Interviewer: The target is a UspA domain-containing protein from Thermodesulfobacteriota.

Target sequence: MNTDKILIAYDGSDNAQRSVAYVAAMVGHDGTRQVDVAAIERPADRDLFADDAAWKAECQRRNAAMRDALDQARAMLVAAGIPDDKVGTRFVESCRSPLREATECSIGTSIALEVLRLAEEGGYGTVVVGRRGVSKQEEFLFGSVSTKIIHAAKGLAVWVVA

Starting minibinder: MISIEDLKEAFKKSQEKYFKGEEPYEIEIKNSNSGTGIYFFPSGDEFRIYIEFEDGDIEIIFSPNMSEEMVENLLESISNFFNSKD

Backbone model:
């Protein structure tokens, strides 16, 4: 039984879209592997807004755009031949989000650590990240993924797409 | 055309060099007219496979302790990807 599940870290960027395309090419005819696309909420900074209503509205706009991007990524994977029941998407709420409804949320310390946590919890053997994301922090961390992270995850392969 | 057997041999040679502390093993596997190659690097306690395209690259990073089944799946994915671009 092939137990290798693939987790694609997704932020809607061009590199993240290329990551989805490469995964589709790698496993699109395999039909046996689970492919999930995950995005972690990045709430707007409250300090940039005059009131809570404006802050929440921007967070809502960002979340809606990211959910649409996840739908597009799912459509790409299915169009490439991955069975619909082998593709999943996940939007992980931030604990700092004014919109949070889930009890399980991202505390937002490190995107790399959160992605590795999701991979461990879900039993993923492969993580796919883009080298360049929407922020320099994400680019720096994933563009220089260290052996410490890989050794901590044991049995995890990380694909860095540029 | 890149066969999984060629990739397995390249991987074994790269592991042998890694355990001897030697320089990285490189295979240039040509299925196109330009720039495409697969490189195998041991680097510290990790192993890297670098795949170069005209429009980008993929770097695959994993522990040399990765299970044989996981390595097989990884090499198969690489082979499938390259052969799908032909």
């Amino acid at each position: 039984m092939n137990t290798d599940k693939i987790l694609i870290a997704y932020d809607g960027s061009d590199n993240a879209q290329r990551s989805v395309a490469y995964v589709a090419a790698m496993v699109g005819h395999d039909g046996t592997r689970q492919v999930d696309v995950a995005a972690i909420e990045r709430p707007a900074d409250r300090d940039l807004f005059a009131d809570d209503a404006a802050w929440k509205a921007e967070c809502q706009r960002r979340n809606a755009a990211m959910r649409d991007a996840l739908d597009q990524a799912r459509a790409m994977l299915v169009a490439a031949g991955i069975p619909d029941d082998k593709v999943g998407t996940r939007f992980v709420e931030s604990c700092r989000s004014p919109l949070r409804e889930a009890t399980e949320c991202s505390i937002g310390t490190s995107i790399a650590l959160e992605v590795l946590r999701l991979a461990e919890e879900g039993g993923y053997g492969t993580v796919v990240v883009g080298r360049r994301g929407v922020s320099k922090q994400e680019e720096f961390l994933f563009g220089s993924v260290s052996t410490k992270i890989i050794h901590a995850a044991k049995g995890l392969a990380v694909w860095v797409v540029a | 055309m890149i066969s999984i057997e060629d990739l397995k041999e390249a991987f074994k040679k790269s592991q042998e060099k890694y355990f001897k502390g030697e320089e990285p093993y490189e295979i240039e596997i040509k299925n196109s007219n330009s720039g495409t190659g697969i490189y195998f690097f041991p680097s510290g306690d990790e192993f890297r496979i670098y795949i170069e395209f005209e429009d980008g690259d993929i770097e695959i990073i994993f522990s040399p302790n990765m299970s044989e089944e996981m390595v097989e799946n990884l090499l198969e994915s690489i082979s499938n990807f390259f052969n799908s671009k032909d």

All structures here are modeled, so every effect on binding is a prediction rather than a measurement.

Is the G56N/E59L/N73R design predicted to bind more strongly or more weakly than the start?

Designer: More weakly, with no reliable placement on the target. In the binder's third strand, Gly56 grazes the target, and Glu59 forms a salt bridge with target Arg131 and pairs backbones with Val160. Binder Asn73, in the second helix, hydrogen-bonds to target Asn2. Leucine cannot keep the salt bridge, though any of these swaps could matter.

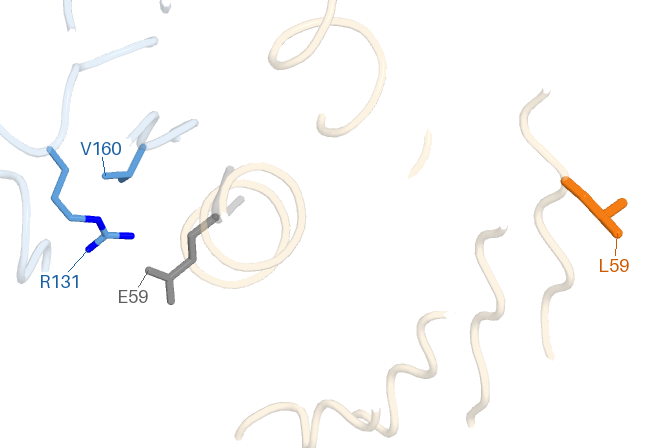
E59L near target Arg131 and Val160, with the old side chain gray, the new one orange and the target's residues blue. Only one of the repeated predictions is pictured each time, with dashes for its possible hydrogen bonds; the text goes by what most predictions agree on, which may be fewer bonds.

Interviewer: Would you label N80D beneficial, detrimental or neutral?

Designer: Detrimental, by prediction. Asn80, in the binder's second helix, touches and hydrogen-bonds to target His29. Aspartate adds charge and removes a hydrogen-bond donor, which may suit that spot poorly, but its pose is too uncertain to tell.

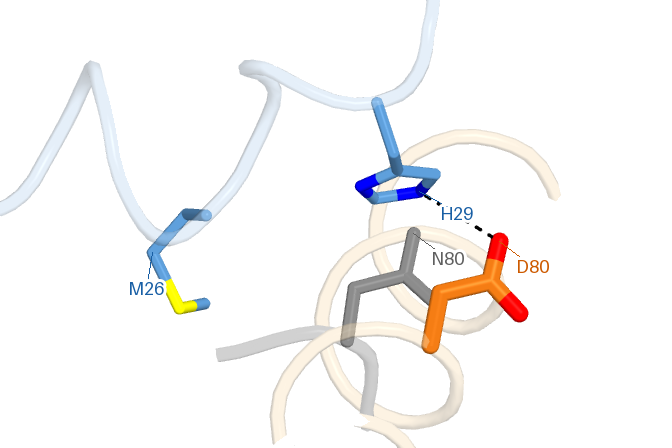
N80D beside target Met26 and His29.

Interviewer: How does E59W/S63F/S77F change predicted affinity?

Designer: It probably lowers it, and no dependable complex emerges. Tryptophan forfeits the salt bridge to target Arg131. The binder's loop residue Ser63 rests against target His151, while its helical Ser77 touches target Met26 and Trp159 and hydrogen-bonds to Arg33. Large rings may crowd these sites.

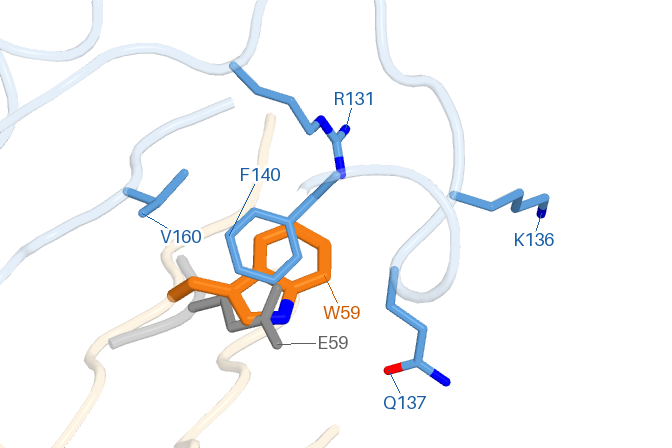
E59W with target Arg131, Phe140 and Val160.

Interviewer: Should G56P/D57N/E69K bind more strongly or more weakly?

Designer: More weakly in the model, with its placement unresolved. Binder Asp57 pairs backbones with target Ala162 and forms a salt bridge with Arg131, which asparagine cannot do. Proline next door could distort the strand. The binder's helical Glu69 only brushes the target's N-terminus.

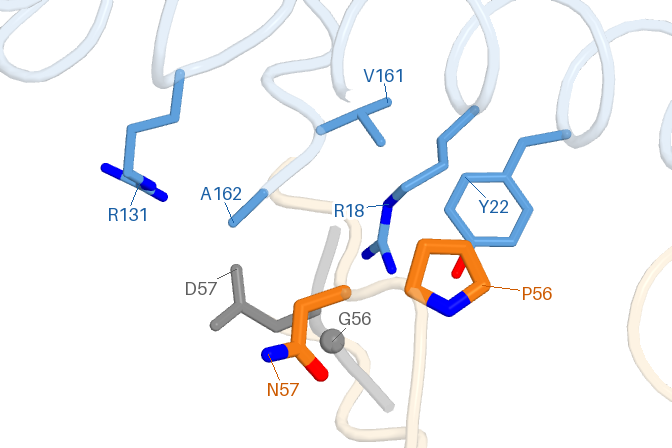
G56P and D57N near target Arg18, Arg131 and Ala162.

Interviewer: Which label fits R48K/S63D/F81L?

Designer: Predicted detrimental. Binder Arg48, in the second strand, has no lasting target contact, Ser63 touches target His151, and the binder's helical Phe81 covers target Tyr22, Ala25 and Met26. Without a trustworthy new pose, I cannot single out a cause.

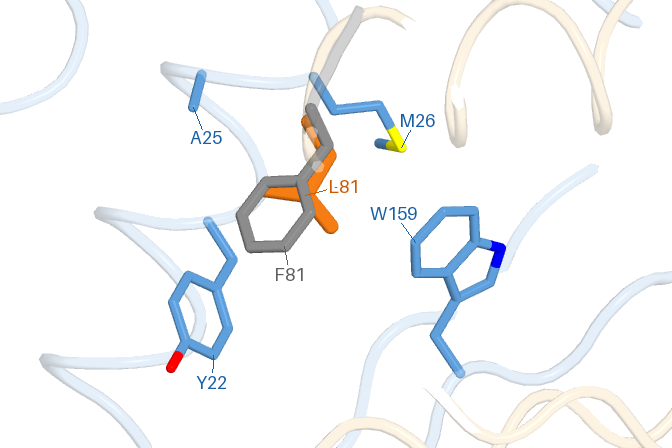
F81L among target Tyr22, Ala25, Met26 and Trp159.

Interviewer: What does G56D/I60Y/S77E do to affinity?

Designer: It is expected to fall, and the binder finds no settled position. Gly56 loses its flexibility, while binder Ile60, in the third strand, and Ser77 both lie against target Trp159. A bulky tyrosine or a charged glutamate may fit that largely nonpolar patch badly.

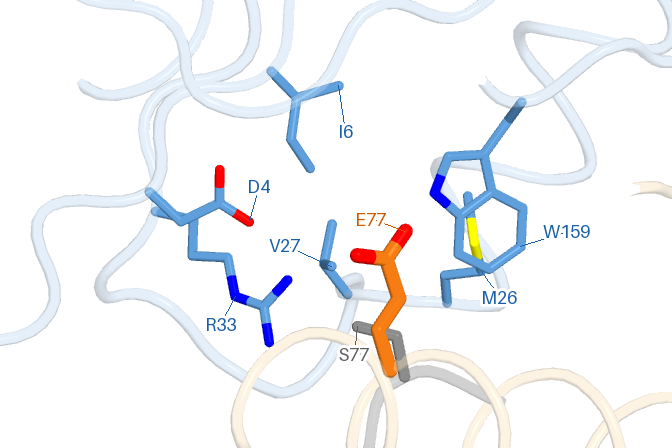
S77E near target Met26, Arg33 and Trp159.

Interviewer: Is M70R a stronger or weaker binder?

Designer: Predicted stronger, so it becomes the working design. Met70, in the binder's second helix, simply leans on target Asp4 and Gly125. Arginine keeps the Gly125 contact, forms a salt bridge with Asp4 and hydrogen-bonds to the backbones of Gly125 and Gly155. Its long, positively charged side chain seems to use polar partners that methionine cannot.

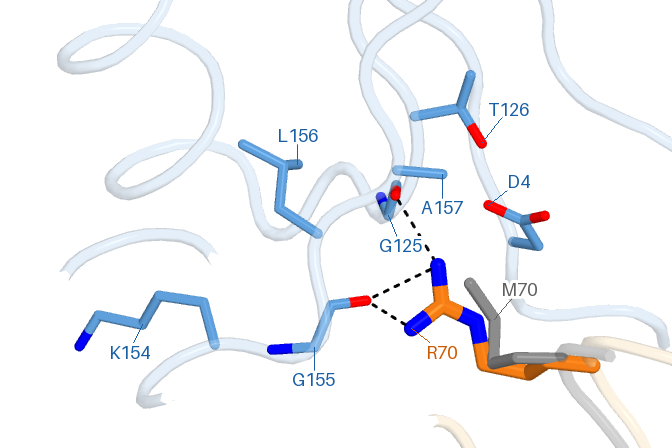
M70R with target Asp4, Gly125 and Gly155.

Interviewer: How would you label G56A/I61T/S63K?

Designer: Strongly detrimental in the prediction, with no credible pose. Gly56 and Ser63 only skim the target in the working design, whereas binder Ile61, in the third strand, pairs backbones with target Val158. Threonine could keep that pairing, so the old contacts do not explain the drop.

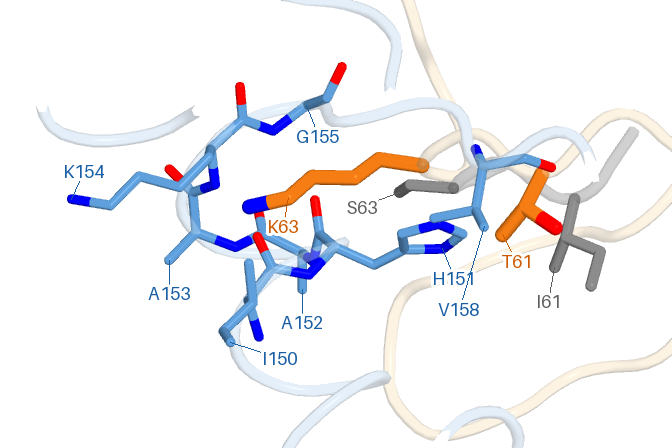
I61T and S63K near target Ile150, His151 and Val158.

Interviewer: How does I60V/S79A/F81L affect affinity?

Designer: The model lowers it sharply and cannot place the binder with confidence. Ile60 sits on target Trp159, Phe81 sits on target Ala25 and Met26, and the binder's helical Ser79 makes no steady contact. All three side chains shrink, but their effects cannot be separated.

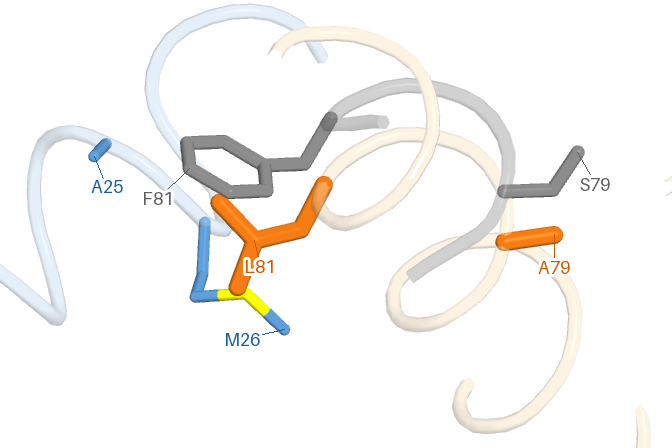
S79A and F81L with target Ala25 and Met26.

Interviewer: Is D57F stronger or weaker than the working design?

Designer: Predicted weaker. Phenylalanine keeps the backbone pairing with target Ala162 and adds packing against it, but binder Arg70 loses its hydrogen bond to target Gly125. That loss may outweigh the gain, or this end of the strand may prefer a negative charge near target Arg131.

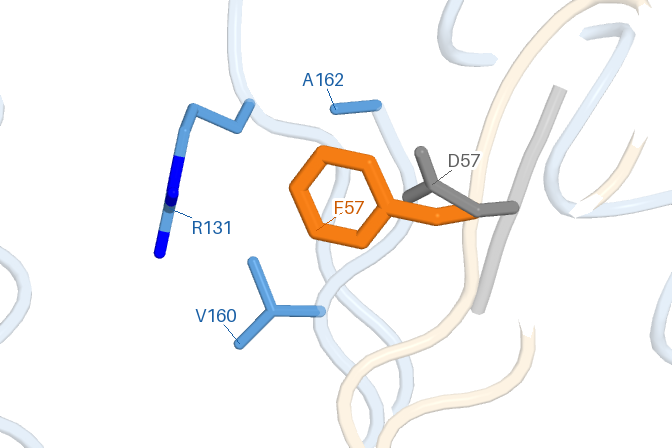
D57F beside target Arg131, Val160 and Ala162.

Interviewer: Is D57I/M66I/S77H beneficial, detrimental or neutral?

Designer: Markedly detrimental as modeled, leaving the binding mode uncertain. Asp57 pairs with target Ala162, the binder's loop residue Met66 lies on target Gly155 and Ala157, and Ser77 just reaches target Met26 and Arg33. Histidine may be too large there, though neither isoleucine can be cleared.

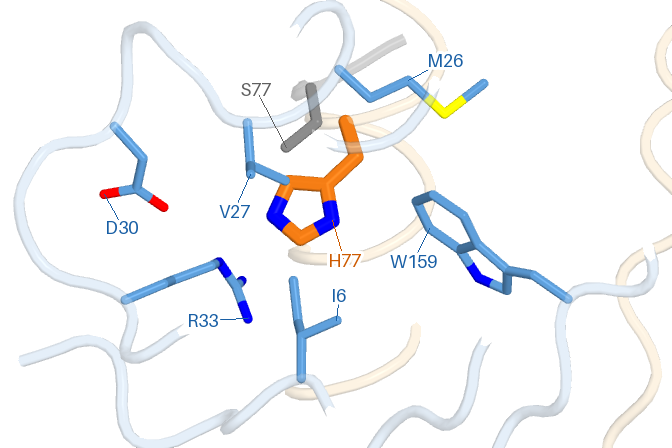
S77H near target Met26, Arg33 and Trp159.

Interviewer: What happens to affinity with E59D/M66F/F81L?

Designer: It is predicted to rise, and all three swaps join the working design. Asp59 preserves the salt bridge to target Arg131 and the pairing with Val160. Phe66 adds target Leu156 to methionine's contacts, and Leu81 trades target Ala25 and Met26 for Tyr22 and Trp159. Binder Ser77 now packs against Met26, while Arg70 stops packing against Gly125. Better nonpolar fit is plausible, but F81L also appears in two weaker designs, so credit goes to the combination.

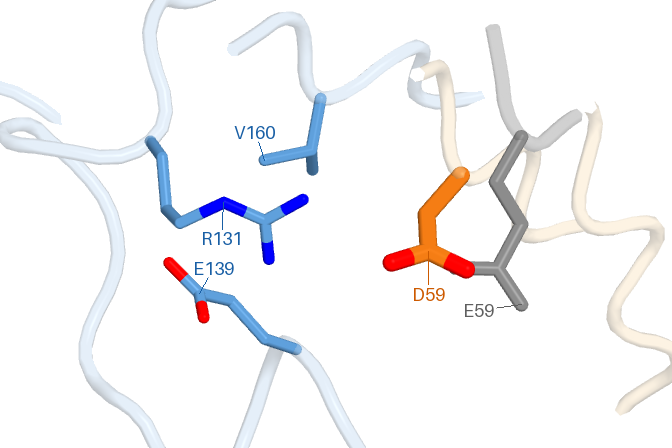
E59D with target Arg131, Glu139 and Val160.

Interviewer: Does R48K/I60V/I78V bind more strongly or more weakly?

Designer: More strongly, the model says, so these swaps carry forward too. Lys48, like the arginine, has no steady hold on the target. Val60 and the binder's helical Val78 touch target Trp159, just as the isoleucines do. The contacts do not explain the gain, though they show that I60V, part of an earlier setback, can be accommodated.

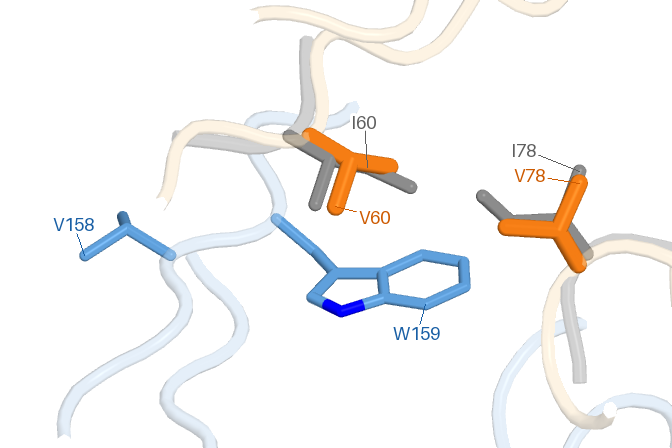
I60V and I78V beside target Val158 and Trp159.

Interviewer: What label does F53H/D55G/S77A get?

Designer: Heavily detrimental by prediction, with no convincing pose. Phe53, in the binder's second strand, packs against target Tyr22, and the binder's loop residue Asp55 grazes target Arg18 and Tyr22. Histidine is a more polar partner for that ring, and alanine lacks the hydroxyl Ser77 offers target Arg33. Either change might contribute, as might a looser loop.

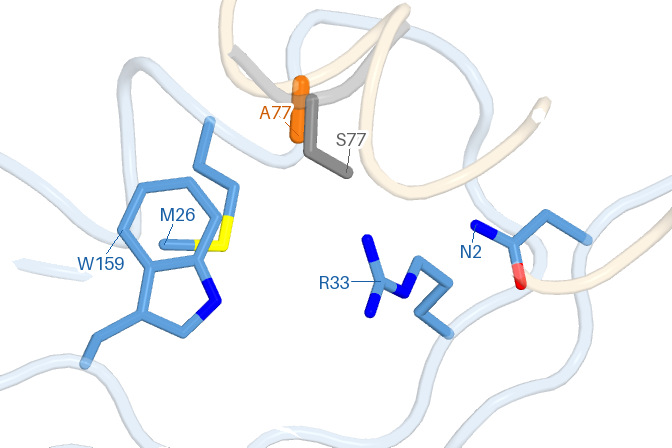
S77A near target Met26, Arg33 and Trp159.

Interviewer: How does G44I/I61V/L81F change affinity?

Designer: Predicted affinity falls steeply, and the binder shifts. Its loop position 44 makes no steady contact either way. Val61 keeps the pairing with target Val158 but loses the packing on Ile150, and Phe81 trades target Tyr22 for Ala25 and Met26. Binder Phe66 loses target Leu156 and Ala157, and Ser77 loses its bond to Arg33. New hydrogen bonds to target Tyr22 and packing on Val161 apparently do not compensate.

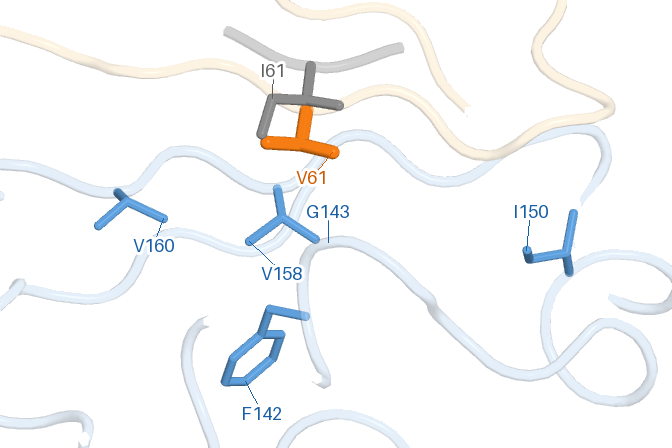
I61V with target Ile150, Val158 and Val160.

Interviewer: Is I58V/I61L/K85I stronger or weaker?

Designer: Far weaker in the prediction, with an altered pose. In the working design's third strand, Ile58 packs against target Tyr22 and Trp159, and Ile61 touches target Ile150 and pairs with Val158. The binder's helical Lys85 only brushes Tyr22. None of the replacements keeps a steady contact, suggesting that even conservative swaps can unseat this strand.

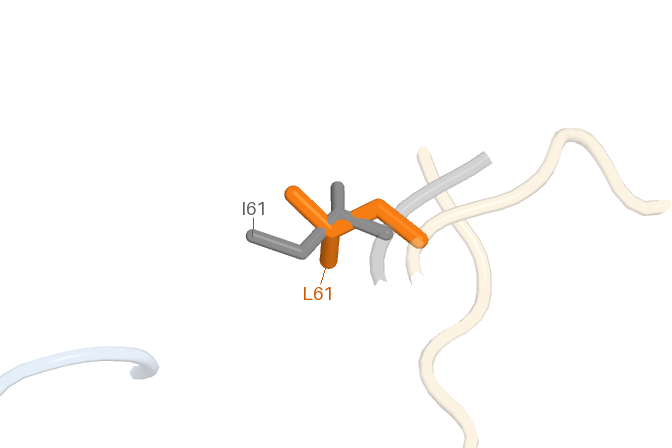
The I61L swap, with only the binder drawn.

Interviewer: Which design is best overall?

Designer: The one carrying R48K/E59D/I60V/M66F/M70R/I78V/F81L. It is predicted to bind far better than the start, with a confidently modeled interface.

Final sequence: MISIEDLKEAFKKSQEKYFKGEEPYEIEIKNSNSGTGIYFFPSGDEFKIYIEFEDGDIDVIFSPNFSEERVENLLESVSNLFNSKD

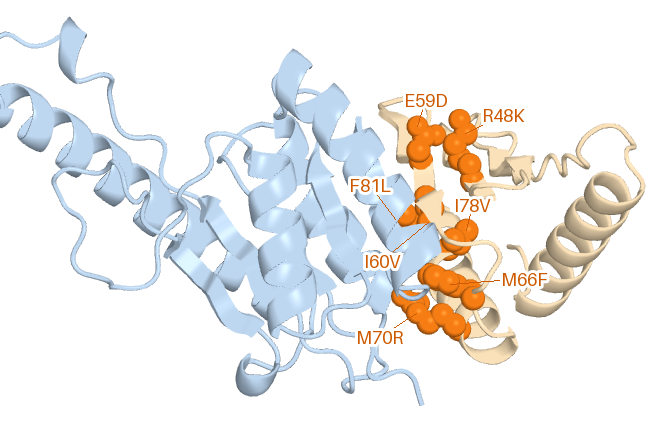
The final complex, with the target pale blue, the binder pale orange and the swapped side chains as orange spheres.

Interviewer: What does this target want from a binder?

Designer: The predictions favor a strand paired with the target's own, with binder positions 57, 59 and 61 bonding to the backbones of target Ala162, Val160 and Val158. Position 59 suits an acidic side chain facing target Arg131, and isoleucine at 61 reaches target Ile150.

They also favor nonpolar cover for target Trp159 and Tyr22, supplied by binder Phe53, Ile58, Val60, Leu74, Val78 and Leu81, with Phe62 and Phe66 at target Ala157. Among polar contacts, Arg70 has the clearest support. Its salt bridge to target Asp4 is absent from the final model, but its bonds to the backbones of Gly125 and Gly155 remain. A small serine at 77 fits between target Met26 and Trp159 while bonding to Arg33.

The predictions argue against phenylalanine at 57 and aspartate at 80, each tested alone. Removing the charge at 59, or replacing Gly56, Ile61, Ser63 or Ser77, also looks risky, though that evidence comes only from combined swaps.